# A nanobody against a BrnT family toxin

The nanobody described here covers a largely acidic surface of a bacterial BrnT family toxin. The site takes in the target's N-terminal strand, a nearby helix with both charged and hydrophobic side chains, and glycine-containing loops.

Target sequence: MDMDFEWDDAKAASNLRKHGVTFEDAAHVFLDGGRVDMVDDRENYGEVRWLTLGWAGPVLLVVAYTLRGADADIIRIISARKANASERAYYRENEA

Starting nanobody: QVQLVESGGGLVQAGGSLRLSCAASGFTFSIHMEGWYRQAPGKQRELVAAINNNGRKYYADFVEGRFTISRGNAKNTVYLQMNSLSVEDTAVYYCATLTRKGSGYLRIYWGQGTQVTVSS

Structure prediction before any mutation:
């Protein structure tokens, strides 16, 4: 299934400085058939955010995103960082 | 429009070799990543190998040095040389691209897949 991605370029630059991850690389996560998507449970005030945990090449990432477009068919990337040890364990528990 | 066409799949004996090709056409903007993924029956699609626009290559651990990803003379062709094949390599192999469509905008394209069957 083809997918569209968008982001704010200033946010992408900030994320690269802070976390060492480009949003181009973060988009790789959405190619991982085993990725785990979840609602961002910090989200309480008029915004629906998602987290995905998945492989971007050899690196497991956590990517925060929202859905855009009339059919919710555009992924807007908000942030991306490397997964920590407990997140890696969680991914392994959810592998089929 | 944009098309990815895989070829080179088929039936091969264990220990044998195959070369998969992916030809991309219809792109009006740069490709960030090209890759090969595979899916065996009852399993999730998994990375086999990828190559980024800077030429850096990535391989899944199960490849164990047996496969090589490369670009052809044209940037829009990518190959997967598969050596020392075993029955566990039996799967549908998919080509995929991450393509920059504009500032802050990417699209993933998938091919339709090519079957690789390894017999013992």
């Amino acid at each position: 299934m083809d997918m569209d991605f968008e982001w704010d370029d200033a946010k992408a630059a900030s994320n690269l400085r802070k976390h060492g991850v480009t949003f181009e690389d973060a988009a790789h996560v959405f190619l991982d058939g085993g990725r785990v998507d979840m609602v961002d449970d910090r989200e309480n005030y008029g915004e629906v955010r998602w987290l995905t945990l998945g492989w971007a090449g050899p690196v497991l990432l956590v990517v925060a995103y929202t859905l855009r477009g009339a059919d919710a068919d555009i992924i807007r990337i908000i942030s991306a960082r490397k997964a920590n040890a407990s997140e890696r364990a969680y991914y392994r528990e959810n592998e089929a | 429009q944009v098309q990815l066409v895989e070829s080179g799949g088929g039936l091969v004996q264990a220990g044998g070799s195959l070369r998969l090709s992916c030809a991309a056409s219809g792109f009006t903007f740069s490709i960030h990543m090209e890759g090969w993924y595979r899916q065996a029956p009852g399993k999730q699609r998994e990375l086999v190998a990828a190559i980024n626009n800077n030429g850096r290559k990535y391989y899944a651990d199960f490849v164990e040095g047996r496969f090589t990803i490369s670009r052809g003379n044209a940037k829009n062709t990518v190959y997967l040389q598969m050596n020392s094949l075993s029955v566990e390599d039996t799967a549908v192999y998919y080509c995929a691209t991450l393509t920059r469509k504009g500032s802050g905008y990417l699209r993933i394209y998938w091919g339709q897949g090519t079957q690789v069957t390894v017999s013992s």

All structures are computed, and every statement about binding is a prediction drawn from a modeled interface, not a measurement. Numbering runs sequentially along each chain and follows no antibody scheme. Swaps are always in the binder, and each mutant is built on and compared with the current lead, the best design up to that point.

## CDR1 and the target helix

The H32Y mutant ranks better than the starting design and becomes the current lead. The starting nanobody cannot be placed reliably on the target, whereas in the mutant Y32 rests against target E24 and hydrogen-bonds to target D25. Tyrosine plausibly suits this acidic helix because it offers both a broad ring and a far-reaching hydrogen-bond donor.

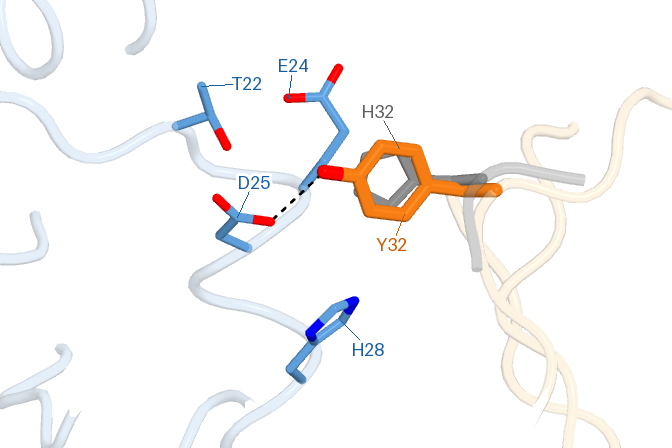
H32Y beside target T22, E24, D25 and H28, with the old side chain in gray, the new one in orange and target residues in blue. Throughout, dashed lines are the polar contacts of just the one model drawn; the discussion ignores those that don't recur across predictions.

## CDR3 and the N-terminal strand

G104L is expected to reduce affinity sharply and is dropped. In the lead, G104 makes a backbone-to-backbone hydrogen bond with target W7; with leucine, the model finds no dependable binding mode. Such a close approach of the main chains may leave little room for a side chain, or may need a conformation that glycine adopts most easily.

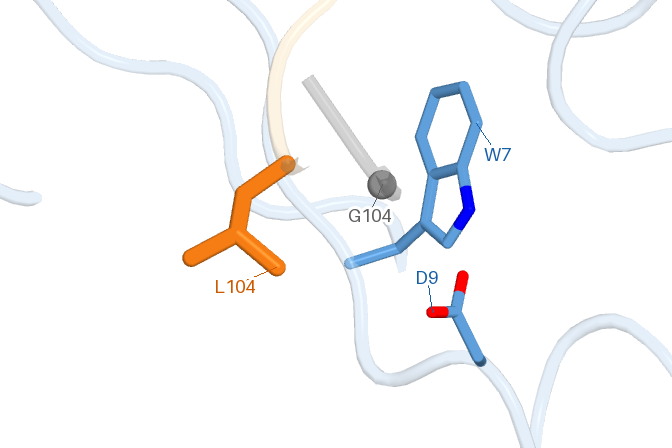
G104L laid onto the earlier design's pose, next to target W7 and D9.

R107K ranks worse, so arginine stays. R107 forms salt bridges with target D2 and D4 and also lies against D4, while the lysine mutant has no trustworthy pose. Since both residues are positive, the difference probably comes from arginine's longer reach and its flat guanidinium group, which can engage neighboring carboxylates together.

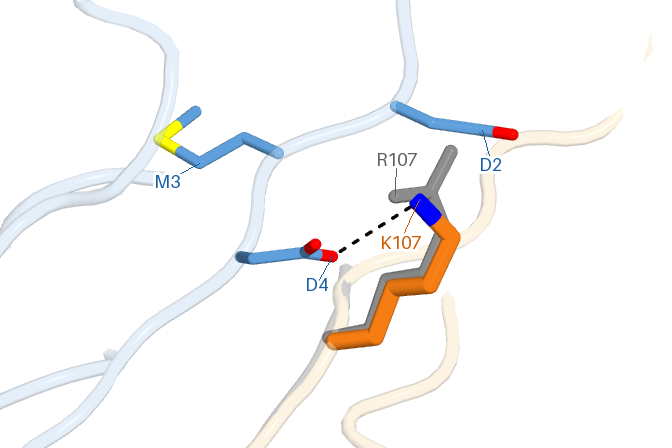
R107K with target D2, M3 and D4.

The double swap R100F/K101N ranks far worse and is not kept. In the lead, R100 leans on target E24 and forms a salt bridge with it, and K101 has no stable partner. The mutant cannot be docked with confidence. Putting a nonpolar ring in place of a charge partner is the likelier cause, though the two swaps are not tested separately.

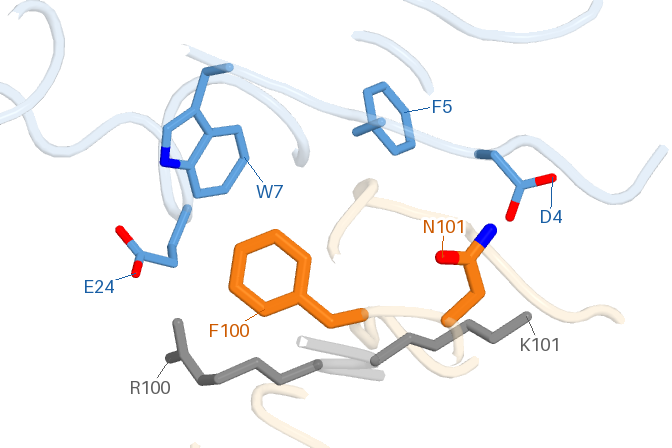
R100F/K101N overlaid on the earlier design's pose, with target D4, F5, W7 and E24.

Y105V is expected to reduce affinity, and the lead is unchanged. Y105 hydrogen-bonds to target D4 and lies across target D4 and F5, but with valine the placement of the nanobody becomes uncertain. A short, branched, nonpolar side chain presumably has little to offer this acidic stretch of strand.

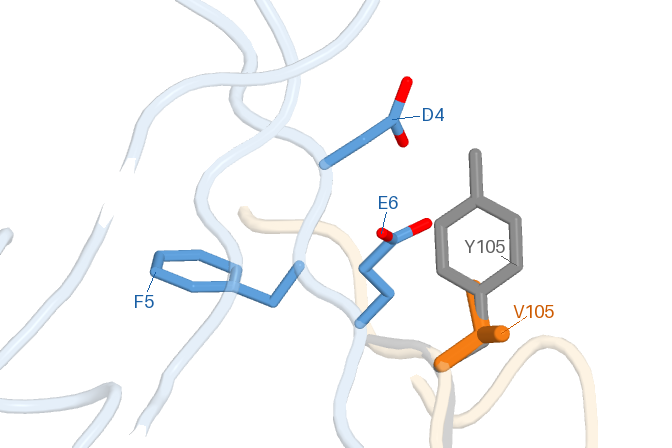
Y105V near target D4, F5 and E6.

Y105R ranks better and is carried forward. Arginine gives up the tyrosine's hydrogen bond and packing and only grazes target F5, so direct contacts do not explain the gain. One possibility is that a long, positive side chain complements the charge of nearby target D4 and E6, which neither tyrosine nor valine can do.

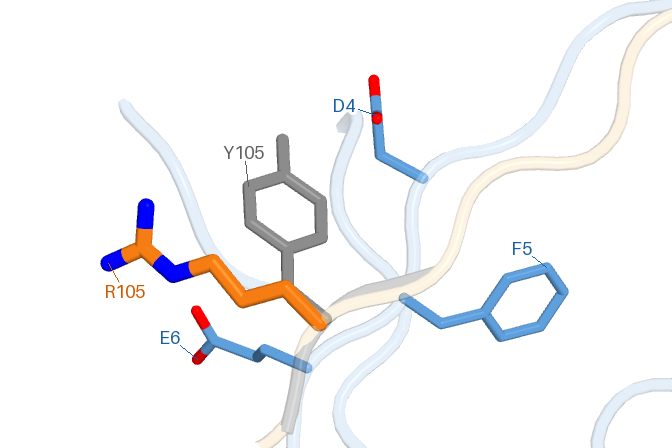
Y105R near target D4, F5 and E6.

With K101L the ranking is about the same, and the lead keeps its lysine. In the current lead's model, K101 has a salt bridge to target D4, a residue that leucine merely brushes. Elsewhere, binder Q44 gains a hydrogen bond to the backbone of target G33, binder L98 leaves target A27, and binder R107 loses its salt bridge to target D2. The charge at position 101 appears dispensable.

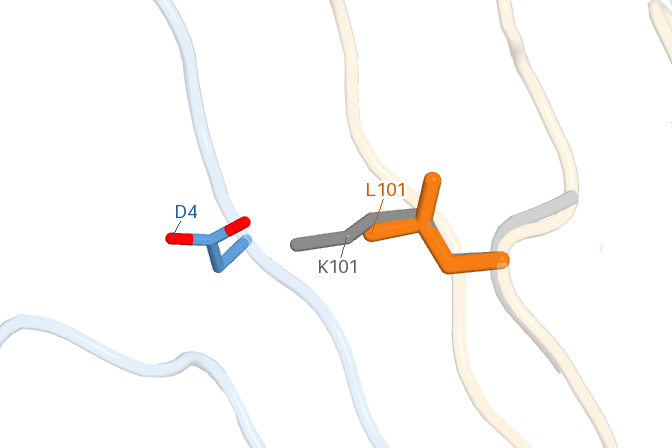
K101L beside target D4.

The G104I mutant ranks far worse and is discarded. Isoleucine retains the main-chain hydrogen bond to target W7 and adds packing against target W7 and D9, and binder I108 picks up target F30. However, the hydrogen bonds to target D9 from the position 104 backbone and from binder S103 disappear. Together with the leucine result, this suggests that bulk here disturbs a close polar fit that added packing cannot replace.

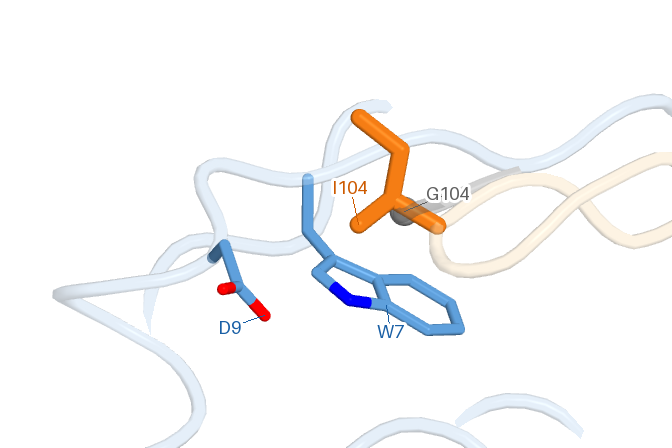
G104I with target W7 and D9.

## The CDRs across the helix and the glycine–proline loop

Y58F/T99V is expected to enhance affinity, and both swaps enter the lead. In CDR2, F58 sits against target G57 and P58 just as the tyrosine does, while position 99 has no consistent target contact before or after. Binder Q44 gains a hydrogen bond to the backbone of target G33, and binder L98 loses touch with target A27. The nonpolar loop may prefer a ring without a hydroxyl, or valine may steady the base of CDR3, but the contacts do not settle which swap matters.

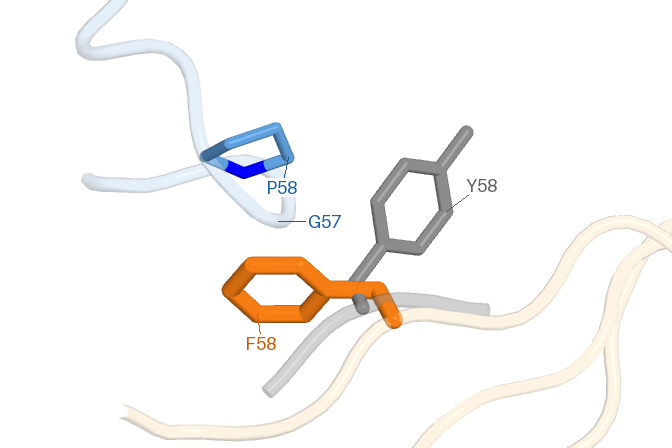
Y58F against target G57 and P58.

Y32H, which restores the starting residue, ranks worse, and tyrosine is retained. Histidine still touches target E24 and hydrogen-bonds to target D25, and it even adds contact with target H28. The contacts therefore give no clear reason for the drop, although the preference for tyrosine now holds in two different backgrounds.

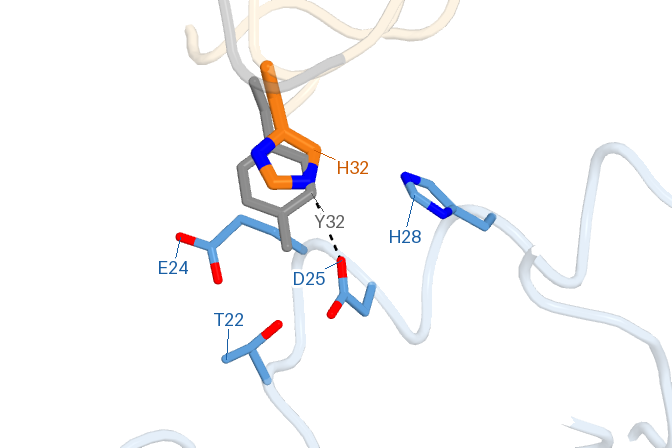
Y32H among target T22, E24, D25 and H28.

F58P is expected to reduce affinity and is set aside. The phenylalanine covers both G57 and P58 of the target, whereas the binder's new proline reaches only target G57. The smaller contact surface is a likely cause, and proline may also strain the CDR2 backbone.

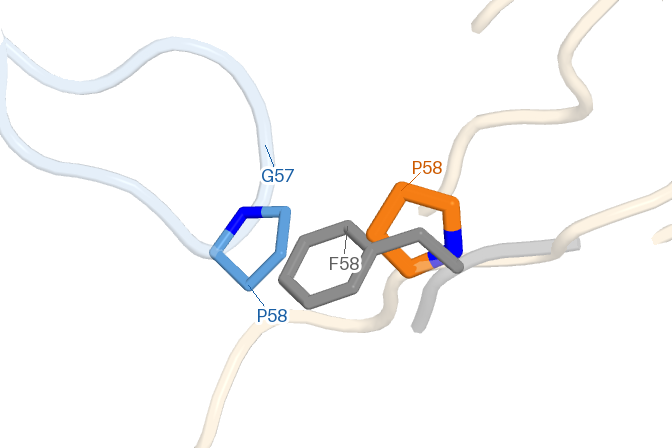
The binder swap F58P facing target G57 and P58.

L98S/I108A ranks better and becomes the current lead. L98 lies against target H28 and L31, and serine replaces that packing with a hydrogen bond to H28. Alanine at 108 sheds the isoleucine's side-chain contacts with target M3, F5 and L31 but preserves the main-chain hydrogen bond to M3.

The surrounding interface adjusts as well. Binder Y32, Q44 and L47 gain packing against target H28, G34 and G57, respectively, while hydrogen bonds from binder Y37 to target H28 and from binder Q44 to the target G33 backbone are lost. Smaller side chains may let the nanobody settle more evenly over the helix, though neither swap can be credited alone.

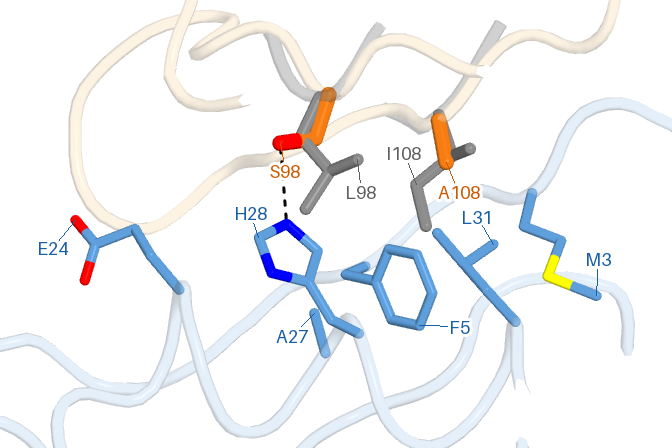
L98S/I108A with target M3, F5, E24, A27, H28 and L31.

F58L/S98N is expected to reduce affinity greatly, and neither swap is kept. L58 holds on to target G57 and P58 and adds target W55. N98 trades the serine's hydrogen bond to target H28 for one to the backbone of target A27, while resting against H28. Binder M33 gains contact with target A56 and G57, and binder R56 with target P58, but binder Y32 loses its hold on target E24 and D25. The pair seems to shift the nanobody toward the loop at the expense of the acidic part of the helix.

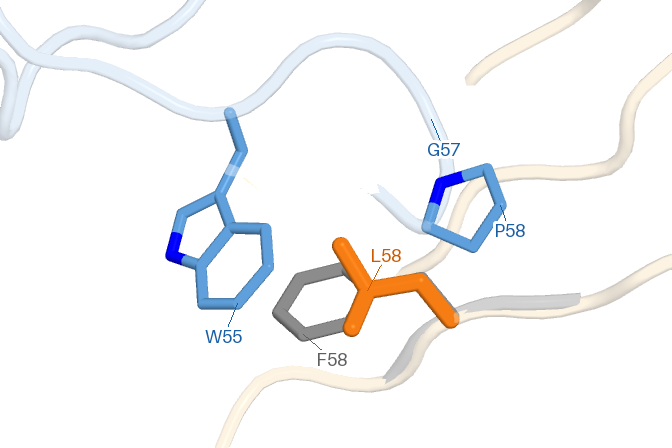
F58L near target W55, G57 and P58, with the old binder laid onto the new pose.

## CDR1 and CDR3 between helix and strand

The M33H/R100H mutant ranks worse, leaving the lead as it is. H33 keeps the methionine's contact with target H28 and adds a hydrogen bond to it, and binder R45 gains contact with target M1. H100 still lies against target E24, but a hydrogen bond replaces the arginine's salt bridge. Losing that charge pair would fit the R100F/K101N result too, although position 100 changes alongside another residue in both mutants.

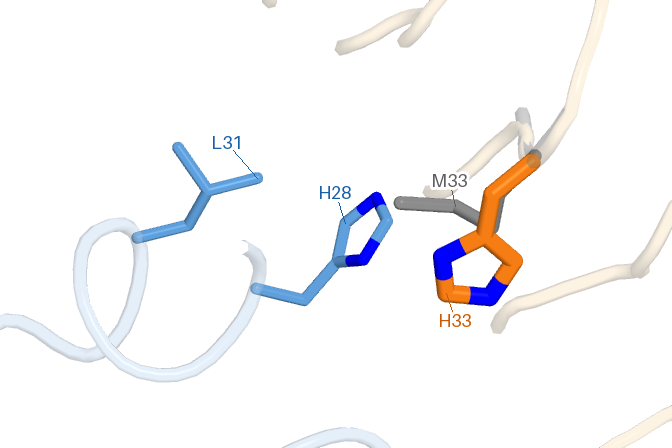
M33H beside target H28 and L31.

M33S ranks far worse and is rejected. Methionine rests on target H28, whereas the short serine makes no lasting contact with the target. Its neighbor Y32 also loses its packing against target E24 and D25 and its hydrogen bond to D25. M33 therefore appears both to cover the histidine and to keep CDR1 positioned on the helix.

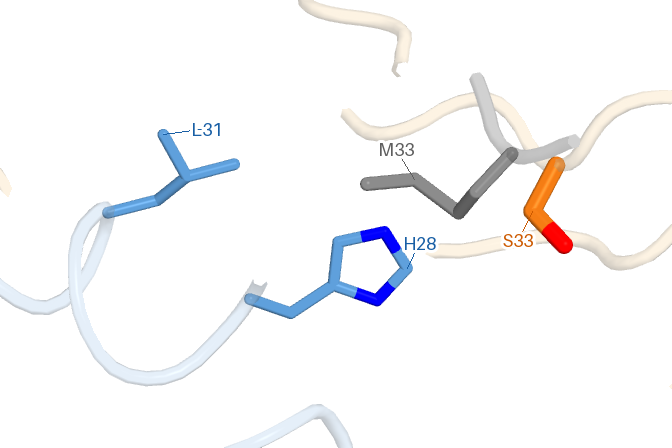
M33S beside target H28 and L31.

Y32K/A108N is expected to reduce affinity by a wide margin and is not adopted. Y32 spans target E24, D25 and H28 and hydrogen-bonds to D25; lysine finds no steady partner despite the acidic surroundings. N108 maintains the main-chain bond to target M3 and adds packing with target F5 and L31, plus a hydrogen bond to the backbone of target A27. Loss of the tyrosine is the more obvious explanation, but a larger residue at 108 could also hinder the fit.

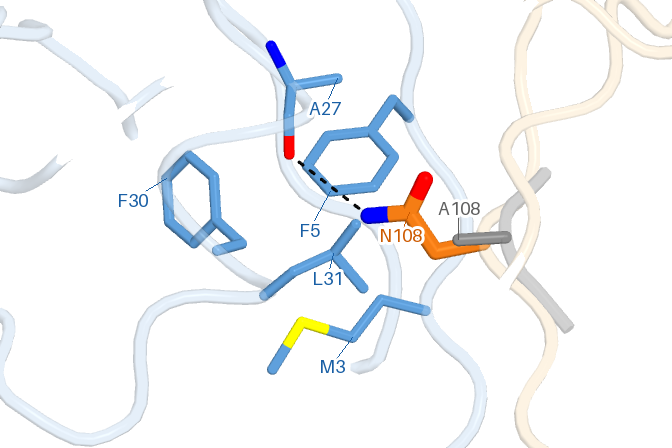
A108N with target M3, F5, A27, F30 and L31.

M33S/R107K ranks far worse, and the lead stands. S33 again loses the methionine's contact with target H28, and binder Y32 comes away from target D25 and H28. K107 touches target D2 and D4 without forming the arginine's salt bridges. Each swap is unfavorable alone, and M33S by itself already produces a large drop, so the lysine's share here is unclear.

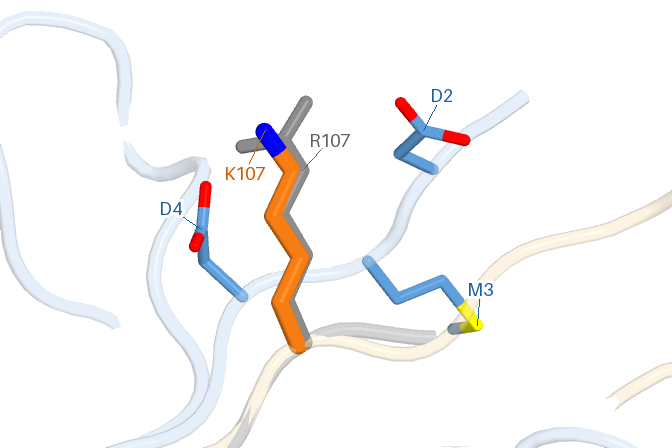
R107K alongside target D2, M3 and D4.

## The whole interface

The best design overall is the L98S/I108A mutant, which differs from the start by H32Y/Y58F/L98S/T99V/Y105R/I108A. It ranks far better than the starting nanobody, and its interface is predicted with confidence.

Final nanobody: QVQLVESGGGLVQAGGSLRLSCAASGFTFSIYMEGWYRQAPGKQRELVAAINNNGRKFYADFVEGRFTISRGNAKNTVYLQMNSLSVEDTAVYYCATSVRKGSGRLRAYWGQGTQVTVSS

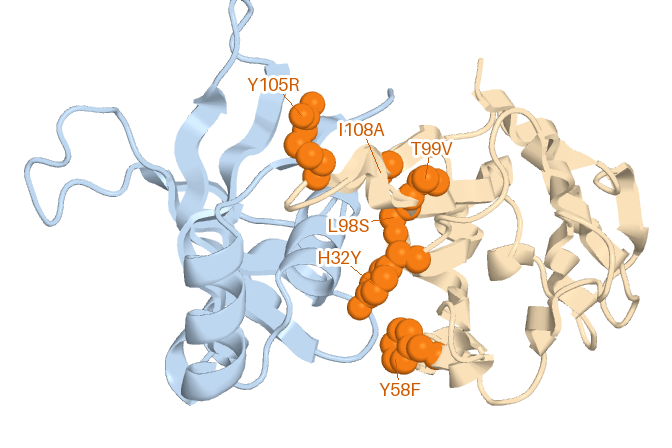
The final complex, with the target in pale blue, the binder in pale orange and side chains that differ from the start as orange spheres.

Along the target's N-terminal strand, the predictions favor a CDR3 that pairs through its backbone: binder G104, L106 and A108 bond to target W7, F5 and M3, respectively. Binder S103 holds target D9 at one end, and framework W110 meets target M1, D2 and L31 at the other. Glycine is preferred at 104, arginine at 107 for target D2 and D4, and arginine at 105, which lies against target E6 in the final model.

On the helix, they favor tyrosine at binder position 32 across target E24, D25 and H28, methionine at 33 on target H28, and probably arginine at 100 for target E24. The small residues S98 and A108 are favored as a pair. Target G57 and P58 are best covered by an aromatic ring at binder position 58, with phenylalanine favored in combination with V99. Framework Y37, Q44, R45 and L47 complete the surface against target L31, G33, G34 and G57.

The predictions argue against bulk at binder position 104, valine at 105, lysine at 107, serine at 33 and proline at 58. Extra contacts are no guarantee of a better rank, especially when they come with Y32 slipping off the acidic helix or CDR3 losing its hydrogen bonds to target D9.